# Design review: a nanobody against a Bacteroidales DUF2442 protein

The target was a DUF2442 domain-containing protein from Bacteroidales.

Target sequence: MDDILTIKSASYVGDYSIVAEFSNGETRLLDFSELVTSGRCMLKMLADKEYFRHFTLDPFTIDWNNEIGFEPEYLYAMSKPLPKYYADNVKHDMVAEEVHRG

Starting nanobody, numbered sequentially rather than by an antibody scheme: QVQLVESGGGSVQAGGSLRLSCAASGSSISDQTMAWFRQAPGKGREGVAVIFFIPLYSDAVKGRFTISQDNAKNTLYLQMNSLKPEDTAMYYCAALSSNRLRFGSRNPERYDYWGQGTQVTVSS

Predicted structure:
Amino acid sequence: MDDILTIKSASYVGDYSIVAEFSNGETRLLDFSELVTSGRCMLKMLADKEYFRHFTLDPFTIDWNNEIGFEPEYLYAMSKPLPKYYADNVKHDMVAEEVHRG
Amino acid sequence: QVQLVESGGGSVQAGGSLRLSCAASGSSISDQTMAWFRQAPGKGREGVAVIFFIPLYSDAVKGRFTISQDNAKNTLYLQMNSLKPEDTAMYYCAALSSNRLRFGSRNPERYDYWGQGTQVTVSS
């Protein structure tokens, strides 16, 4: 009944990375660097970090501009474990992003 | 704009293997999410395997089927090992829609481009 994987939260953490909490209780690193730098025309818009960081979230999608999206099964499959130092870097990156407003 | 033609279906006994091919023309598959779907009699289409950078598989085929691409031949493959009678279905090659892209999805509603299908029949 609750086997369907969903996204509980997602936060931009710098570069092309998002940290997401999934309904299975795991928090994972979503590193889009390889996809974004692949040179694929359909993903070129994501190379702009302002565009990339302004995604929308619902339980079934991380979406950019209602044009490009990923669903939880794929996001989880591409994800990496969240290292301890990256939890610290999430806090550090959030401060840097706010200061670098401009 | 992409045209898809499947081949390689047939009849095999349980435990056997088949390799399906999907020849694409009109567009490069390297820029696409490509997928294999199947439809058994009386059932809806279900996502078997999808590839966009990484492959995803349904639980029913994980460990037995392998999706792959040959970009030089613009061809998608499905290697099917350890076949079971419940794998009996029409198999379709599909490519993602041009609008509201959902990369790596196993949901058939995300796909606009479909082949005509190739039948796989697995006898016990």

All structures and effects on binding were computed, not measured.

## CDR2 at the target's E73 and Y74

Step 1 introduced L56→H in the binder's CDR2, and the variant was predicted to bind far worse than the starting design, which remained the baseline. L56 had rested against E73 and Y74 on a target helix. Histidine hydrogen-bonded to E73 but left Y74, while binder F52 and I54 also lost some packing. The polar bond was probably a poor trade for that nonpolar contact.

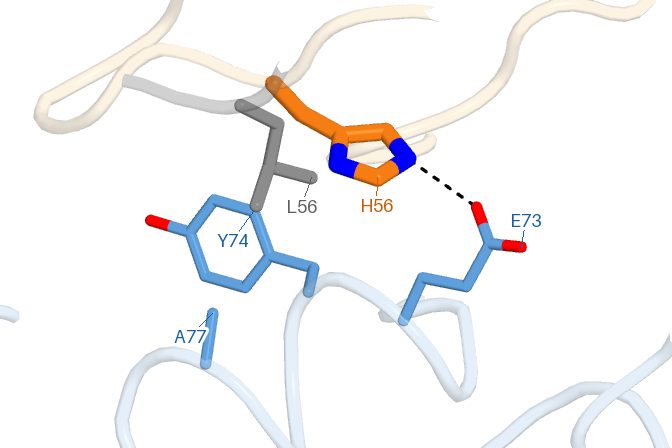
L56→H beside target E73, Y74 and A77, with the old side chain gray, the new one orange and target residues blue. Each close-up shows one of several predicted models, with close polar atoms joined by dashes; the text follows the consensus of the predictions, so the two can differ.

## CDR3 and CDR1 around the rim

Step 2 made L96→Q in CDR3, and the variant ranked above the baseline for predicted binding. Neither residue contacted the target steadily, so the benefit was presumably indirect. Binder F103 gained a backbone hydrogen bond with target E71, while binder S105 and R110 lost their bonds to it, and binder F52 shifted its packing from target Y74 to M42. This variant became the baseline.

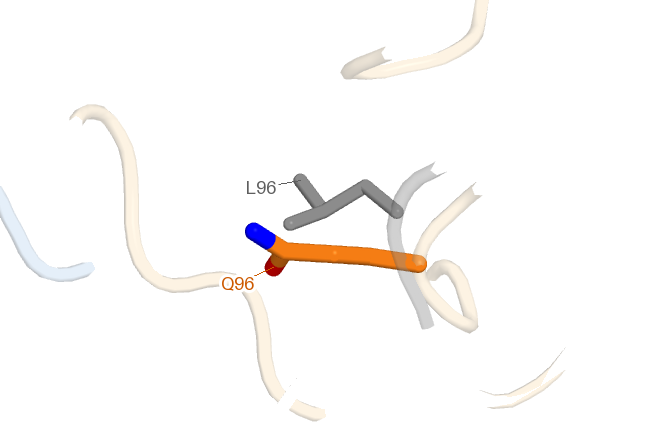
L96→Q, with no target residue near enough to draw.

Step 3 tried S105→Y in CDR3, and the modelled hold on the target was far looser. Like serine, tyrosine only grazed target E71. Despite new contacts elsewhere, binder F52 and F103 came away from target M42, and binder R102 from target T61, suggesting that the larger ring disturbed the loops.

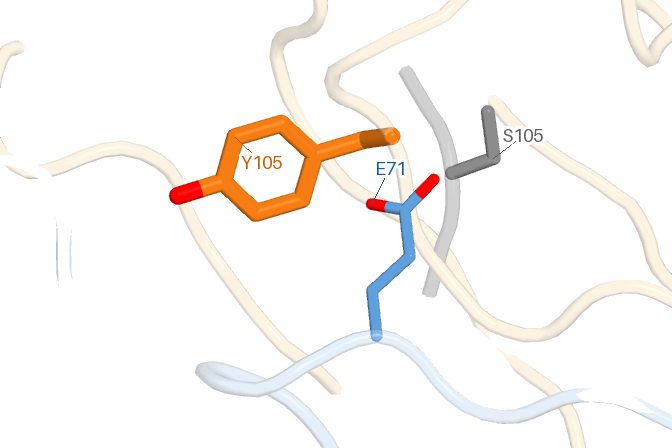
S105→Y beside target E71.

With Q32→H in CDR1, step 4, the nanobody was expected to bind worse. Glutamine had brushed target M42, and histidine made no lasting contact. So small a difference did not explain the decline.

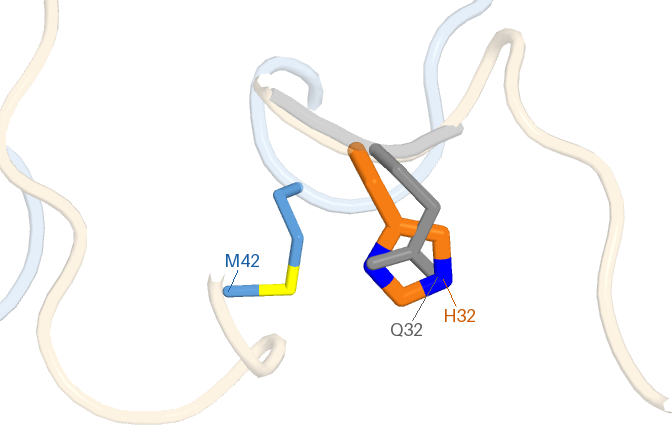
Q32→H beside target M42.

## The target's L35–L43 patch and the flanks of CDR3

Step 5, F52→W in CDR2, ranked far below the baseline for predicted binding. Tryptophan kept the packing against target R40, M42 and L43 and the backbone hydrogen bond to target Y74. The larger ring may have fitted less comfortably, but the contacts themselves offered no explanation.

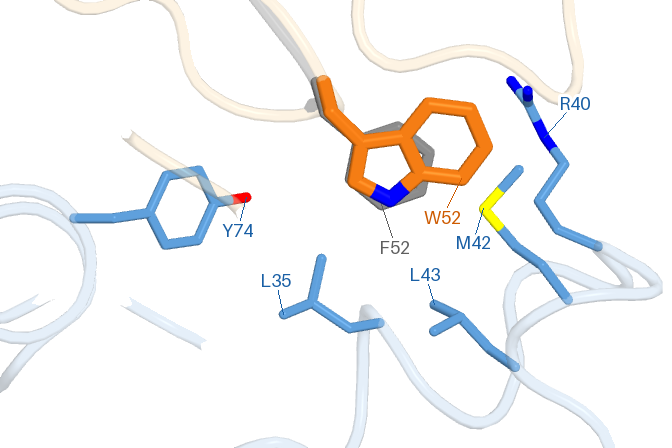
F52→W among target L35, R40, M42, L43 and Y74.

Step 6 made N99→G in CDR3, and the computed hold was neither firmer nor looser. Asparagine had only skimmed target E67, as glycine did N66 and E67, so the side chain apparently contributed little.

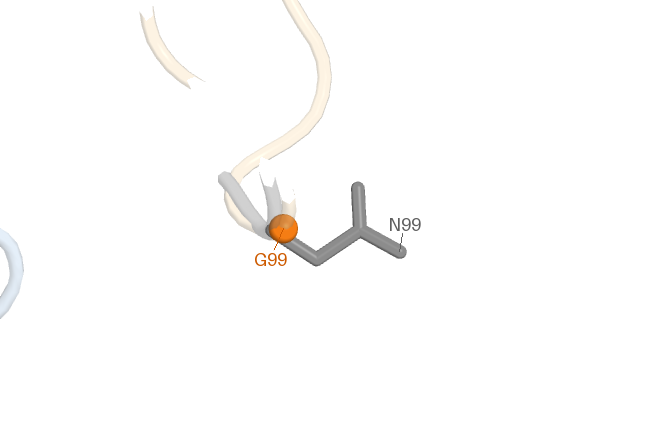
N99→G, with no target residue within drawing range.

With R106→F in CDR3, step 7, predicted binding stayed about the same. Arginine's salt bridge to target E73 disappeared, and phenylalanine found no steady partner. Charge pairs often add little when water competes for them, which may have applied here.

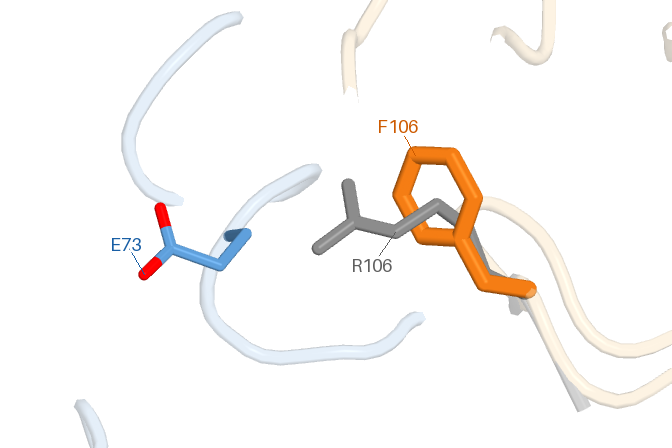
R106→F beside target E73.

Step 8, F53→L in CDR2, ranked about level with the baseline for computed binding. Phenylalanine had lain against target E34 and L35. Leucine kept L35 and met R40 in place of E34, suggesting that an aromatic ring was unnecessary.

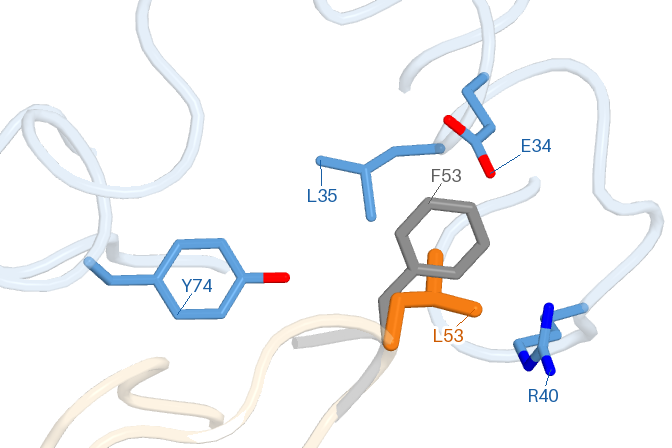
F53→L with target E34, L35, R40 and Y74.

Step 9 tried F53→I, and the modelled hold was essentially unchanged. Isoleucine reached the same target residues as leucine, L35 and R40, despite branching closer to the backbone.

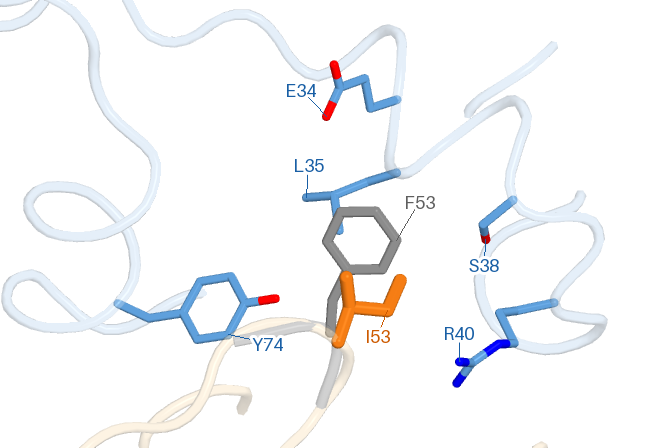
F53→I with target E34, L35, S38, R40 and Y74.

With F53→G, step 10, the nanobody was expected to bind about as well as the baseline. Glycine gave up target E34 and L35 and only brushed R40, while binder F52 gained packing against target Y74. Either that gain compensated, or the contacts of F53 had been worth little.

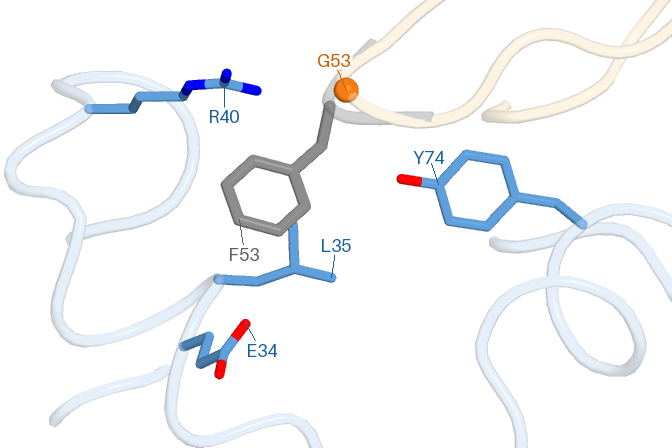
F53→G with target E34, L35, R40 and Y74.

## Around the target's C41 and M42

Step 11, L101→S in CDR3, ranked alongside the baseline for predicted binding. Leucine's contact with target M42 was lost, as was that of binder F103 with target I68. Serine nevertheless kept the backbone hydrogen bonds to E67 and G69 on the target's strand. That pairing, which most residues can supply, seemed to matter more than the side chain.

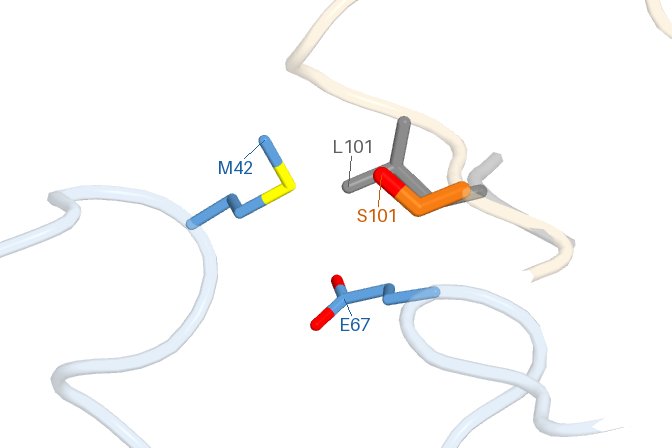
L101→S beside target M42 and E67.

Step 12 made F52→L in CDR2, and the computed hold was far looser. The backbone bond to target Y74 survived, but leucine lost the packing against target R40, M42 and L43. Binder F103 also left target M42 and I68, although binder F53 picked up target L43. With both leucine and tryptophan faring badly, the site appeared to need phenylalanine's size and shape beyond mere hydrophobicity.

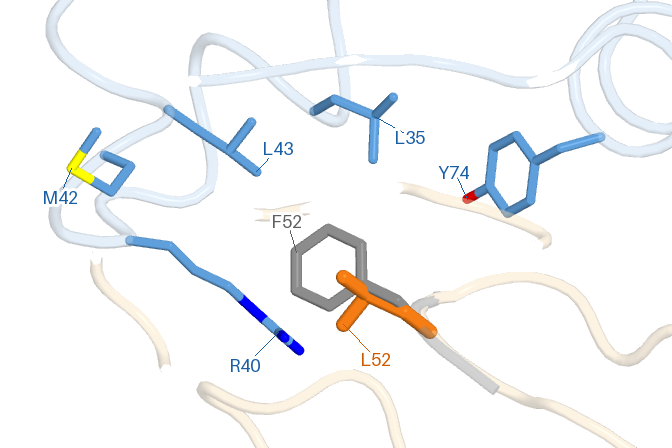
F52→L among target L35, R40, M42, L43 and Y74.

With T33→P in CDR1, step 13, the nanobody was predicted to bind better. Threonine had only grazed target M42, and proline had no stable target contact. Binder F52 and L101 moved their packing from target M42 to C41, and binder F103 also released M42. Proline restricts the backbone and may have repositioned the neighboring loops. The mutation was kept, making T33→P/L96→Q the baseline.

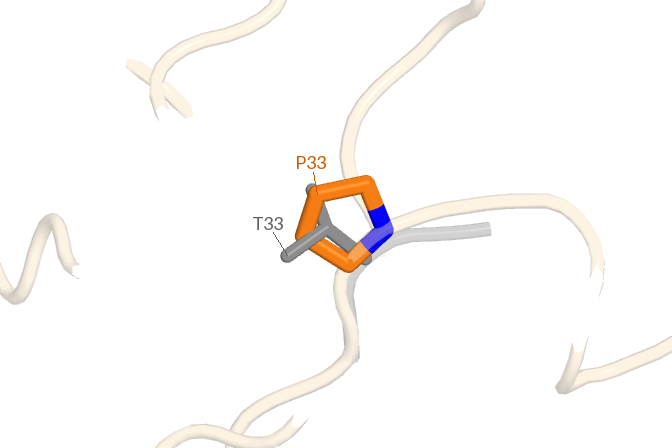
T33→P, with no target residue close enough to show.

## The target's strands and the adjoining helices

Step 14, R102→N in CDR3, ranked below the new baseline for predicted binding. Arginine had lain against target T61 and E71 and formed a salt bridge with E71. The shorter, neutral asparagine kept only the packing on E71. Reach, charge or both probably mattered, but this mutation could not separate them.

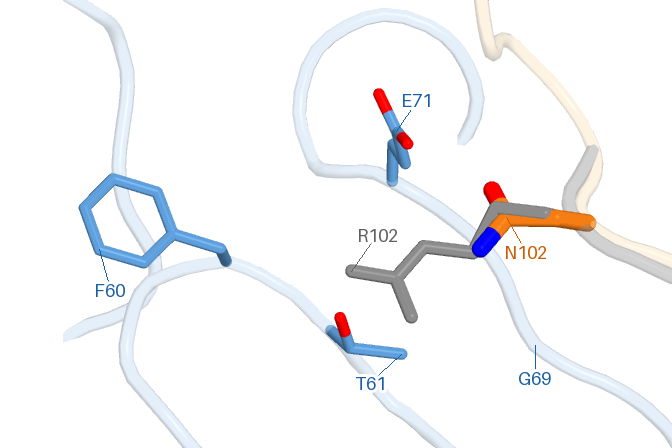
R102→N with target F60, T61, G69 and E71.

Step 15 repeated F53→G on this baseline, and the modelled hold was neither firmer nor looser. F53 had been in contact with target L35, S38 and R40, whereas glycine had no steady contact. No compensating gain appeared this time, strengthening the inference that this side chain was dispensable.

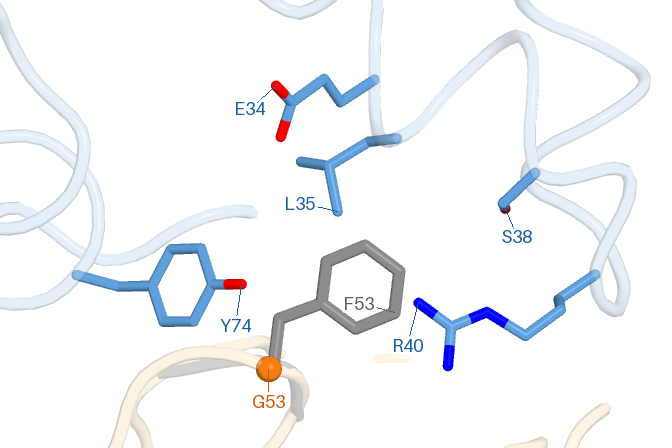
F53→G near target E34, L35, S38, R40 and Y74.

With I54→L in CDR2, step 16, expected binding was about the same. Both isomers covered target Y74, A77 and M78, a largely nonpolar helical face suited to either. A new salt bridge between binder D31 and target R40 brought no evident benefit.

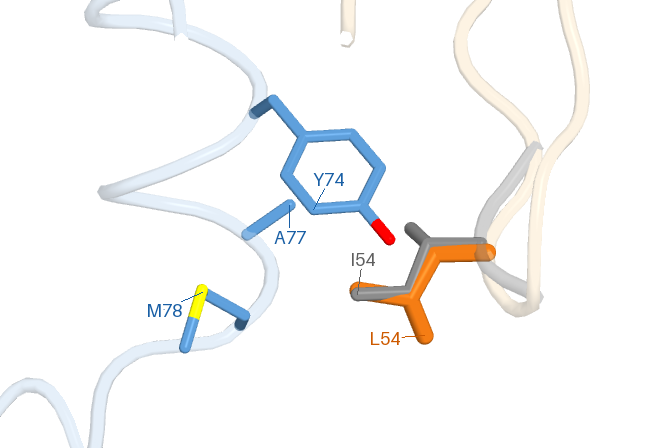
I54→L against target Y74, A77 and M78.

Step 17, L56→P in CDR2, ranked far below the baseline for computed binding. Proline kept contact with target Y74 but lost E73. Binder F52 and L101 left target C41, although CDR3 gained other contacts. Histidine had kept only E73, so leucine's value may have lain in spanning both target residues. Proline could also have strained the loop.

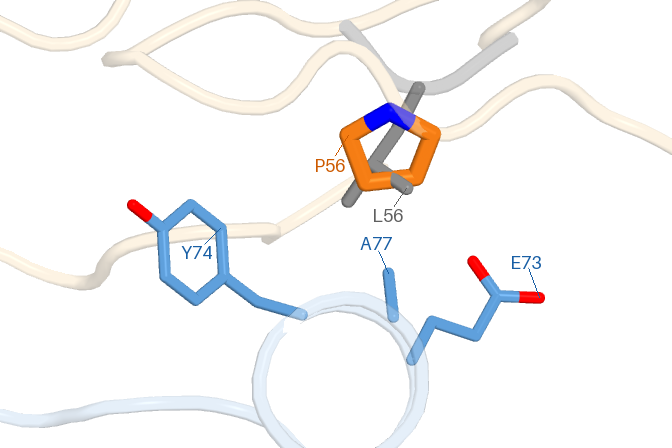
L56→P beside target E73, Y74 and A77.

Step 18 made G104→W in CDR3, and the predicted hold was far looser. Glycine had sat lightly against target E71 and Y74, whereas tryptophan pressed on target E73 and Y74 and hydrogen-bonded to E73. Binder R102 exchanged target T61 for a salt bridge with D63, and binder F52 and L101 lost target C41. The bulk, or the loss of glycine's backbone freedom, probably cost more than the new contacts returned.

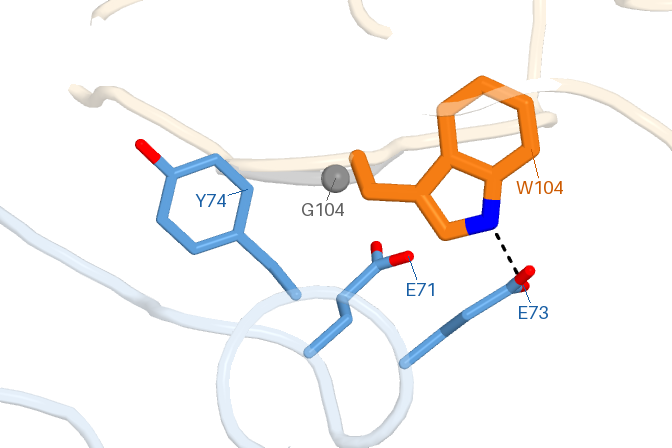
G104→W beside target E71, E73 and Y74.

## What this target wants from a binder

The best design was T33→P/L96→Q, which ranked far above the start for predicted binding and had a confidently modelled interface.

Final sequence: QVQLVESGGGSVQAGGSLRLSCAASGSSISDQPMAWFRQAPGKGREGVAVIFFIPLYSDAVKGRFTISQDNAKNTLYLQMNSLKPEDTAMYYCAAQSSNRLRFGSRNPERYDYWGQGTQVTVSS

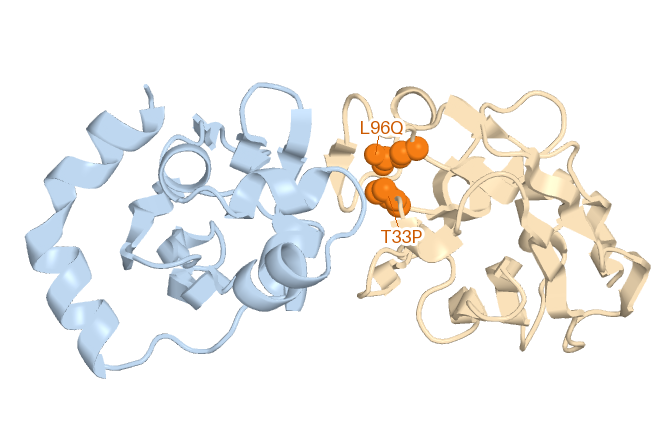
The final complex, with the target pale blue, the binder pale orange and the side chains from T33→P/L96→Q as orange spheres.

The predictions favored an interface carried by the binder's CDR2 and CDR3. In CDR2, they preferred phenylalanine at 52, against target L35, R40, C41 and L43, and leucine at 56, across target E73 and Y74. Either isoleucine or leucine served at 54. In CDR3, the backbones of L101 and F103 paired with target E67, G69 and E71, and the long, positive R102 reached target T61 and E71. Binder F103 also lay against target L43, F70 and Y74, though it was never mutated.

Both predicted gains, proline at binder position 33 and glutamine at 96, came from residues without steady target contact, presumably through loop positioning. Binder positions 53, 99, 101 and 106 tolerated the substitutions tried, without improvement. The predictions argued against resizing F52, putting histidine or proline at 56, histidine at 32 or asparagine at 102, and adding large aromatic residues at 104 or 105, where the small glycine and serine were preferred.